Biochemist: The target is an IS116/IS110/IS902 family transposase from Neisseria, possibly just one domain of it: MTKYGNRRIRGSLFMAALVAFKNNYFPAFTNRLKKAKKPKMLIIGALMRKILVVAFNLYKTETDFDKTRYQTA

The starting binder is a nanobody, numbered sequentially along the chain: QVQLVESGGGLVQAGGSLRLSCAASGFTLKPLATGWYRQAPGKQRELVAAIIADVAPMYADFVEGRFTISRGNAKNTVYLQMNSLSVEDTAVYYCATRTALNDDNFVTYWGQGTQVTVSS

Here is the predicted structure of the unmutated complex.
């Protein structure tokens, strides 16, 4: 069964991935795939999956302890 | 140095509207996502809406088309337009950002919250 909330994310994932590619929102991730000579559309697909994980974690943040205090150092 | 300042909360009658604003400053990298969460007394904080990569809005199911999240390009500001409010929407609303620093490290910054009270 397709989750109702997931339909809204799917409708926007491609556009978000294009913006993330152009604006370099995941610089280490994107640069690693470019250095491995991956085709652009494969990189866009990988970014769509990355963005889906981020969207899922936004929901998770509403119920978890905030782990941000020490993971960026 | 990173600051999120919420505004636009207040008291409104059921069926009414409010527009919340989240002004962000101090970022060296653009936030990957900016969103709104809410917490009513005695309840857990829950996601209301977020905008991802400045172009991809997402909404919690309970929003049911009543709220719209958008980004103001000129002001580094994210808005939440809330229409058709009911008493069940009464909560403190928090703005939050999620910034990707590398593949596996994200930073979440929170605002202090703005109270929304919906009276019947």
């Amino acid at each position: 069964m397709t989750k109702y909330g997931n339909r809204r994310i799917r409708g926007s994932l491609f556009m978000a991935a294009l913006v993330a590619f152009k604006n370099n929102y995941f610089p280490a991730f994107t640069n690693r795939l470019k250095k491995a000579k991956k085709p652009k559309m494969l990189i866009i697909g990988a970014l769509m999956r990355k963005i889906l994980v981020v969207a899922f974690n936004l929901y998770k943040t509403e119920t978890d302890f905030d782990k941000t205090r020490y993971q960026t150092a | 140095q990173v600051q999120l300042v919420e505004s636009g909360g207040g008291l409104v009658q059921a069926g009414g509207s409010l527009r919340l604003s989240c002004a962000a400053s101090g970022f060296t990298l653009k936030p990957l996502a900016t969103g709104w969460y809410r917490q009513a007394p005695g309840k857990q904080r829950e996601l209301v809406a977020a905008i991802i990569a400045d172009v991809a809005p997402m909404y919690a199911d309970f929003v049911e088309g009543r709220f719209t999240i958008s980004r103001g390009n000129a002001k580094n500001t994210v808005y939440l337009q809330m229409n058709s409010l009911s008493v069940e929407d009464t909560a403190v609303y928090y703005c939050a950002t999620r910034t990707a620093l590398n593949d596996d490290n994200f930073v979440t910054y929170w605002g202090q919250g703005t109270q929304v009270t919906v009276s019947s």

What is the site like?

Structural biologist: It is largely helical, with adjoining loops, and mixes hydrophobic and charged residues. All structures and outcomes here come from computational prediction, not from an assay.

Biochemist: What happens with Leu32 to Phe in CDR1 and Ala100 to Ser in CDR3?

Structural biologist: Leu32 rests against target Tyr25, Phe26 and Val54, while Ala100 grazes the two rings. Predicted binding is about the same, so the starting design remains the current lead. Phe32 meets the same partners, and Ser100 only brushes target Tyr25.

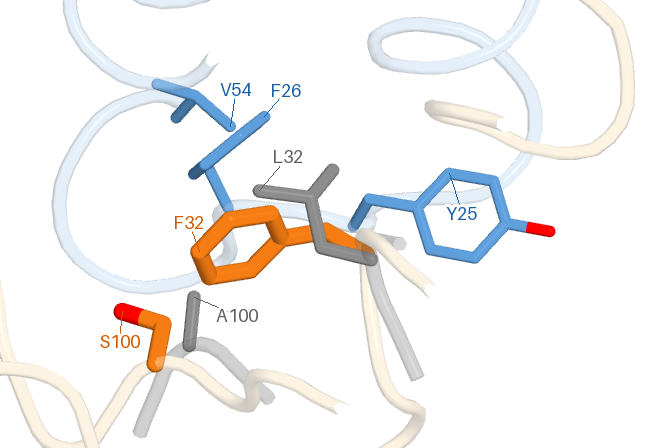
Leu32 to Phe and Ala100 to Ser beside target Tyr25, Phe26 and Val54, with old side chains gray, new ones orange and target residues blue. The close-ups each come from a single predicted structure, whose polar contacts are dashed; a bond that most other predictions lack is treated as absent in the text.

Biochemist: And Pro57 to Glu with Met58 to Val, in CDR2?

Structural biologist: Pro57 skims target Ser12, and Met58 lies against target Ala55 and Tyr59. Predicted affinity rises, making this mutant the current lead. Val58 keeps the tyrosine contact, while Glu57 just reaches target Arg8. An acid may suit this arginine-rich stretch, but neither swap is isolated.

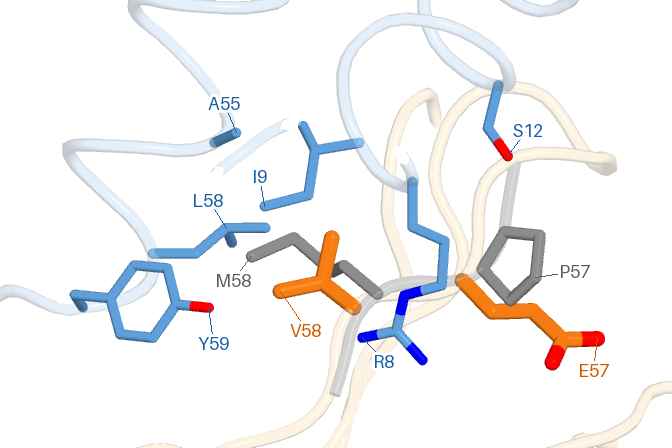
Pro57 to Glu and Met58 to Val near target Arg8, Ser12, Ala55 and Tyr59.

Biochemist: What about Asp103 to Ser and Phe106 to Tyr, in CDR3?

Structural biologist: Asp103 forms a salt bridge with target Arg32 and hydrogen bonds with target Phe29 and Lys50. Phe106 contacts target Phe26, Val54 and Tyr70. The prediction hardly moves, and neither swap is kept. Ser103 loses the bridge and the bond to Phe29, and Tyr106 loses Tyr70, suggesting these target contacts are dispensable here.

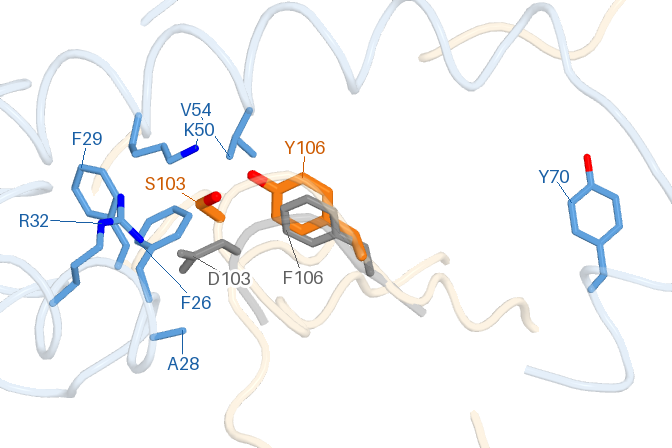
Asp103 to Ser and Phe106 to Tyr with target Phe26, Phe29, Arg32 and Val54.

Biochemist: How does Ile52 to Trp fare, with Asp104 to Leu?

Structural biologist: Ile52, in CDR2, sits against target Ala55 and Leu58, and Asp104, in CDR3, against target Arg69. The mutant is predicted to bind worse and is dropped. It cannot be placed reliably on the target, so crowding by tryptophan is only a guess.

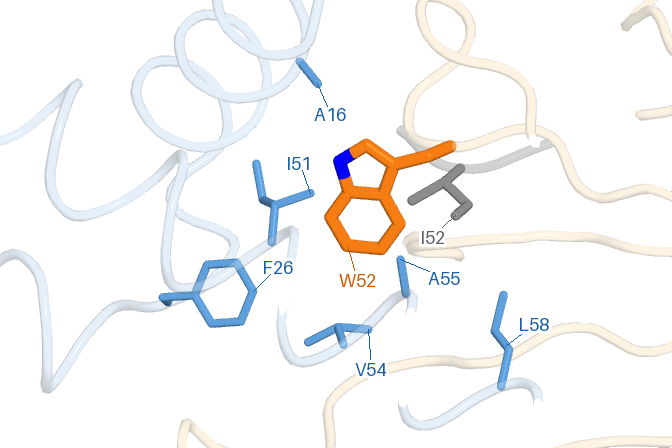
Ile52 to Trp among target Ile51, Val54, Ala55 and Leu58.

Biochemist: Suppose Phe106 to Tyr comes with Arg98 to Lys, also in CDR3?

Structural biologist: Arg98 pairs with target Asp66, and Phe106 has the hydrophobic partners just described. Predicted affinity is essentially level, so the current lead stays. The binder shifts, and Lys98 hydrogen-bonds to target Asn57 and Thr61, while Tyr106 retains only target Val54. New contacts may offset lost ones.

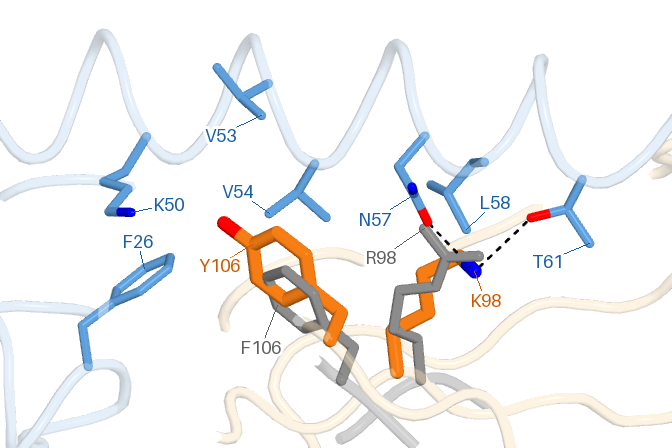
Arg98 to Lys and Phe106 to Tyr near target Phe26, Val54, Asn57 and Thr61.

Biochemist: What of Ala53 to Leu and Tyr59 to Phe, in the binder's CDR2?

Structural biologist: Ala53 touches target Ala16 and Tyr25, while binder Tyr59 grazes target Arg8 and the target's own Tyr59. This is a predicted gain, and both swaps carry forward. Leu53 additionally reaches target Val19 and Ile51. Phe59 leans on target Arg10, and its backbone bonds to target Tyr59. Leucine plausibly fills a hydrophobic hollow, though the swaps share the credit.

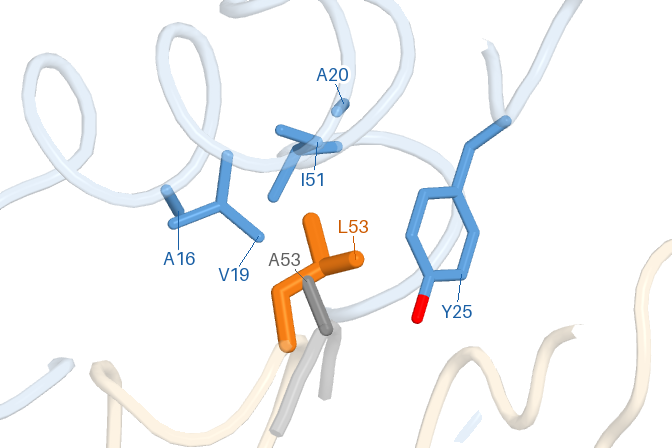
Ala53 to Leu among target Ala16, Val19, Tyr25 and Ile51.

Biochemist: And Val58 to Gln, Phe59 to Glu and Arg98 to Asn?

Structural biologist: Val58 now contacts target Ile9 and Tyr59, Phe59 rests on target Arg10, and Arg98 scarcely reaches the target. Predicted affinity falls, so the swaps are discarded. Glu59 gains a salt bridge to target Arg8, but positions 58 and 59 both lose target Tyr59. The charge pair may not repay the lost packing.

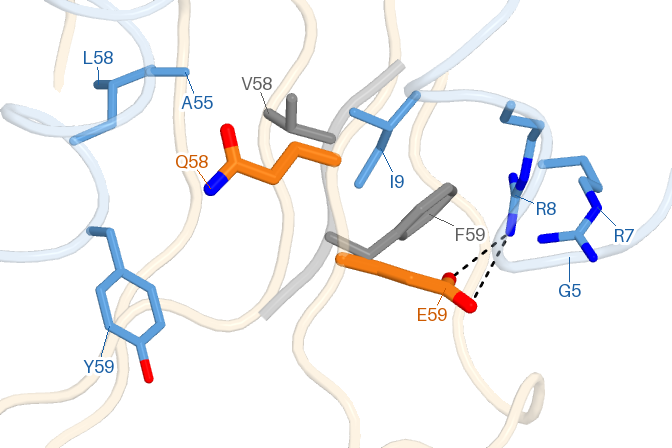
Val58 to Gln and Phe59 to Glu beside target Arg8, Ile9 and Tyr59.

Biochemist: What about Ala56 to Leu in CDR2, with Ala100 to Ile and Phe106 to Tyr?

Structural biologist: Ala56 skims the target loop from Ile9 to Gly11, Ala100 has no stable partner, and Phe106 contacts target Phe26 and Val54. The predicted gain is large, and this becomes the current lead. Leu56 nestles against target Ile9, Gly11 and Leu13, and Ile100 against target Tyr25 and Phe26, while Tyr106 makes only glancing contact. The two enlarged side chains probably bury more hydrophobic surface, but their shares cannot be separated.

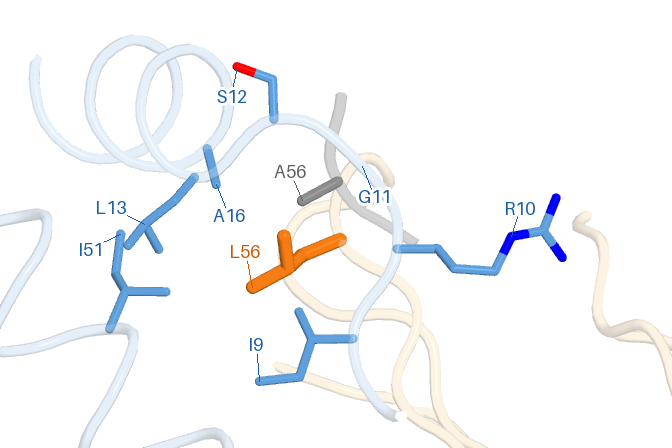
Ala56 to Leu alongside target Ile9, Gly11 and Leu13.

Biochemist: How about Phe59 to Tyr, with Tyr109 to Val in CDR3?

Structural biologist: Phe59 lies on target Arg10, and its backbone bonds to target Arg8 and Tyr59. Tyr109 has no lasting contact. Predicted binding is little changed, and neither swap stays. Binder Tyr59 keeps both backbone bonds and leans on target Arg8 instead, so either ring seems acceptable. Val109 meets target Tyr70 without evident benefit.

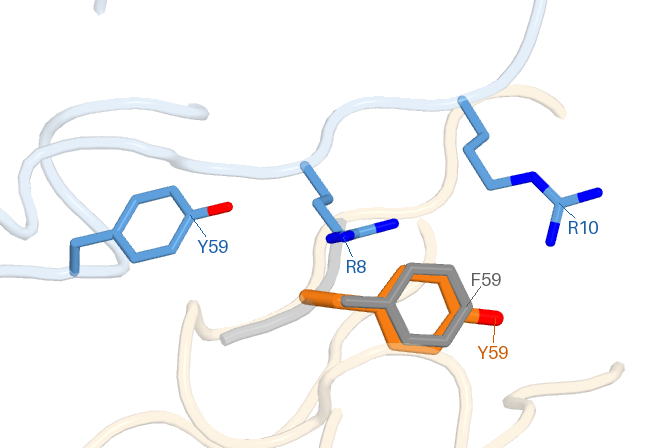
Binder Phe59 to Tyr with target Arg8, Arg10 and Tyr59.

Biochemist: And Leu53 to Phe with Asp103 to Ile?

Structural biologist: Leu53 sits among target Ala16, Val19, Tyr25 and Ile51. Asp103 now hydrogen-bonds to the backbone of target Ala28 and Phe29. The pair is predicted to impair binding and is dropped. Phe53 trades target Ala16 and Val19 for Ala20 and Phe26, and Ile103 loses those bonds. Either an oversized ring or the missing polar group could be responsible.

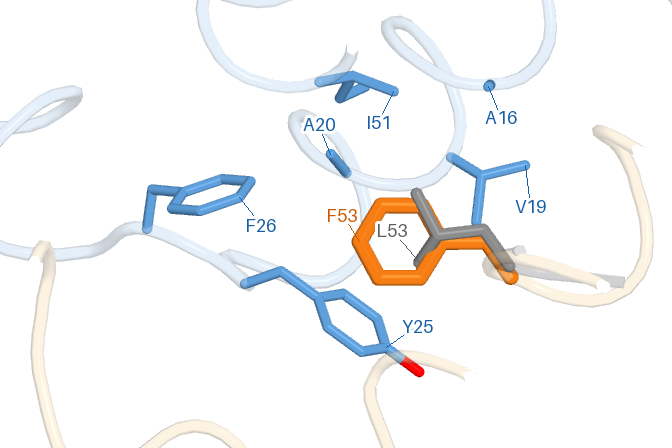
Leu53 to Phe among target Ala16, Val19, Ala20, Tyr25 and Phe26.

Biochemist: What do Val55 to Asn and Phe59 to Ile do?

Structural biologist: Val55, in CDR2, covers target Met15 and Ala16, and the Phe59 ring covers target Arg10. The result is a predicted loss, leaving the current lead in place. Asn55 lets go of target Met15, and Ile59 keeps its backbone bonds but loses target Arg10. Reduced packing at either position is a likely cause.

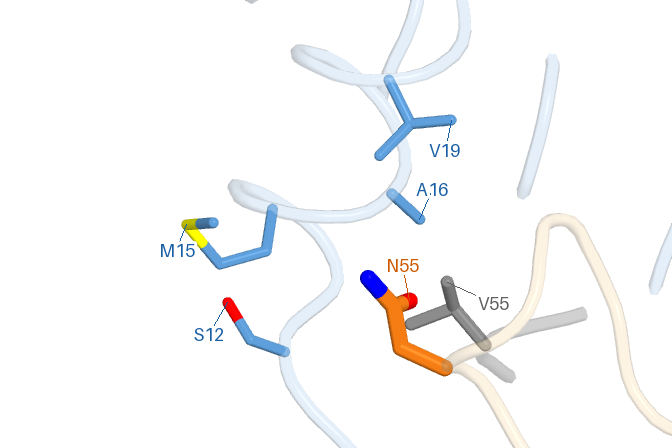
Val55 to Asn near target Met15, Ala16 and Val19.

Biochemist: What if Phe59 to Tyr is paired with Arg98 to Lys?

Structural biologist: Phe59 rests on target Arg10, and Arg98 brushes target Asn57 and Leu58. Predicted affinity holds about steady, so the current lead is retained. Although the binder shifts, its Tyr59 preserves the old contacts, and Lys98 settles against target Leu58. Both conservative swaps appear tolerated.

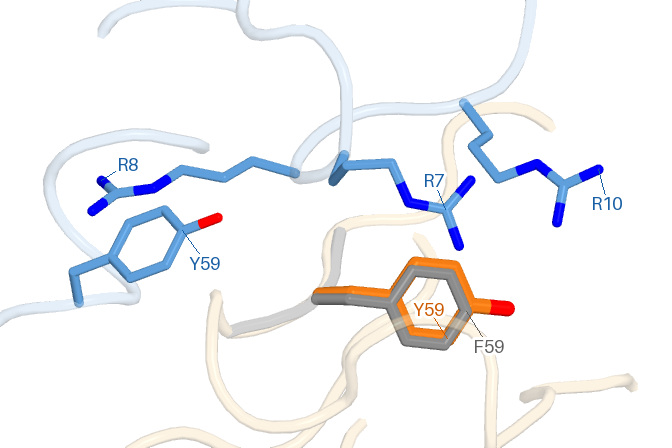
Binder Phe59 to Tyr beside target Arg7, Arg8, Arg10 and Tyr59.

Biochemist: And Leu53 to Asn, with Val107 to Phe in CDR3?

Structural biologist: Leu53 occupies its hollow, reaching target Ile51, while Val107 grazes target Tyr70. This mutant is predicted to bind worse and is set aside. Asn53 bonds to the backbone of target Ala16 but loses Ile51, and Phe107 finds no steady partner. That bond probably cannot pay for burying an amide in hydrophobic surroundings.

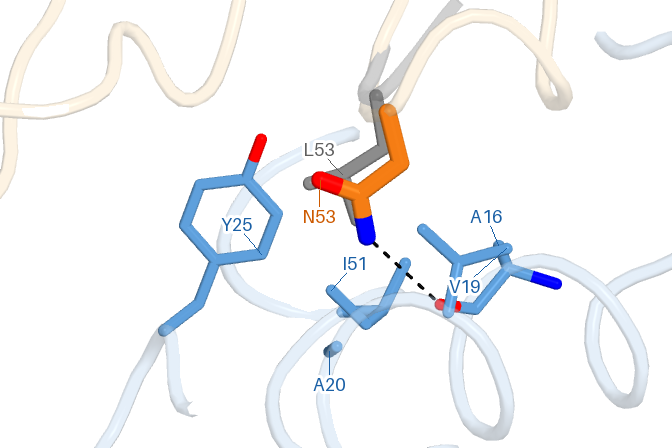
Leu53 to Asn among target Ala16, Val19, Tyr25 and Ile51.

Biochemist: How do Leu32 to Ile, Glu57 to Thr and Val107 to Tyr fare?

Structural biologist: Leu32 contacts target Tyr25 and Val54, Glu57 makes a backbone bond and a salt bridge with target Arg10, and Val107 skims target Tyr70. There is no clear predicted change, and none is adopted. Ile32 adds target Phe26, Tyr107 reaches target Arg69 and Thr72, and Thr57 keeps only the backbone bond. The bridge may be dispensable, or the added packing may compensate.

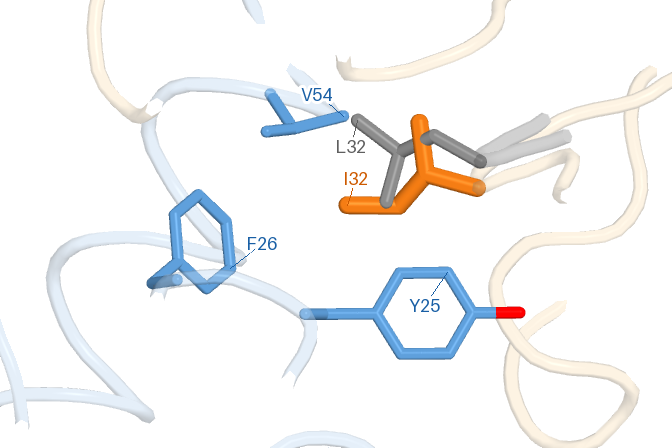
Leu32 to Ile beside target Tyr25, Phe26 and Val54.

Biochemist: What about Glu57 to Lys with Phe59 to Tyr?

Structural biologist: Both old residues engage target Arg10, and Phe59 also bonds to target Arg8 and Tyr59. Predicted affinity falls, and the current lead stands. The binder shifts, Lys57 has no stable contact, and the backbone bonds to both arginines disappear. Since tyrosine at binder position 59 is tolerated in other mutants, repulsion of the lysine is the likelier cause.

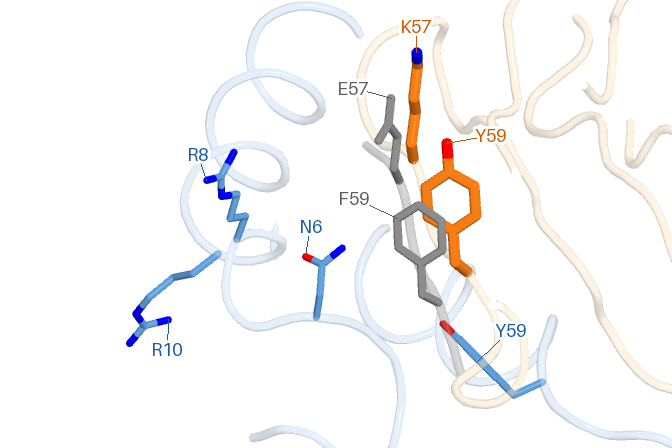
Binder Glu57 to Lys and Phe59 to Tyr near target Arg8, Arg10 and Tyr59.

Biochemist: And Lys30 to Asn and Pro31 to Ala in CDR1, with Leu53 to Met?

Structural biologist: Lys30 bonds to the backbone of target Asn23, and all three contact target Tyr25, Pro31 through a backbone hydrogen bond. This is a predicted loss, so none is kept. Asn30 disengages, Ala31 loses its bond, and Met53 exchanges target Val19 for Ala20. A loosened CDR1 may explain it, though methionine could contribute.

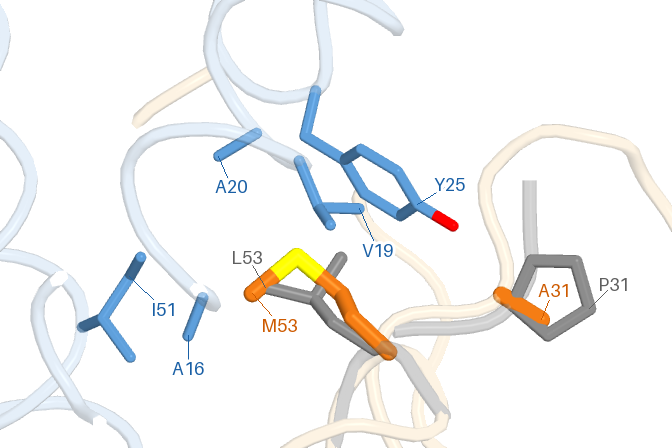
Leu53 to Met and Pro31 to Ala with target Val19, Ala20, Tyr25 and Ile51.

Biochemist: Which design comes out best overall?

Structural biologist: The current lead, which differs from the start by Leu53, Leu56, Glu57, Val58, Phe59, Ile100 and Tyr106: QVQLVESGGGLVQAGGSLRLSCAASGFTLKPLATGWYRQAPGKQRELVAAIILDVLEVFADFVEGRFTISRGNAKNTVYLQMNSLSVEDTAVYYCATRTILNDDNYVTYWGQGTQVTVSS

It is predicted to bind far better than the start, with moderate confidence in the modelled interface.

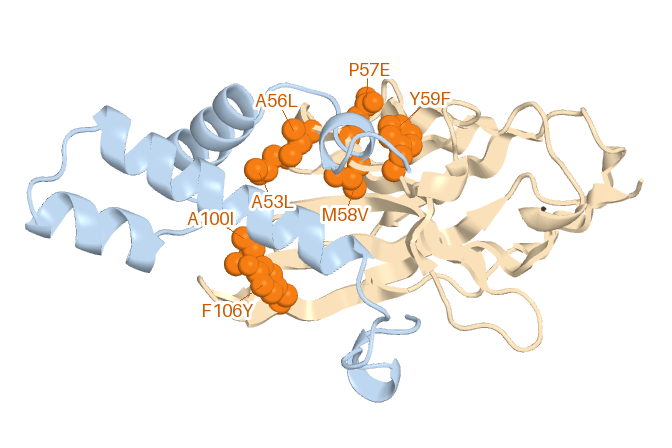
The whole final complex, with the target pale blue, the binder pale orange and side chains that differ from the start as orange spheres.

Biochemist: So what does this target want from a binder?

Structural biologist: The predictions favor medium-sized aliphatic side chains, especially in CDR2. Leu53 fits among target Ala16, Val19, Tyr25 and Ile51, and Leu56 against target Ile9 and Leu13, with Ile52, Val55 and Val58 packing nearby. In CDR3, Ile100 covers target Tyr25 and Phe26.

Along target Arg8 and Arg10, they favor backbone pairing, with Glu or Thr at binder position 57 and an aromatic ring at 59. Binder Lys30, Pro31 and Asp103 add hydrogen bonds, although serine at 103 is tolerated in an earlier lead. Binder positions 32, 98 and 106 accept conservative swaps.

The predictions disfavor mutants with Trp at binder position 52, Phe, Asn or Met at 53, amides at 55 or 58, Lys at 57, or Glu or Ile at 59. Because every mutant combines swaps, each single-position preference remains an inference.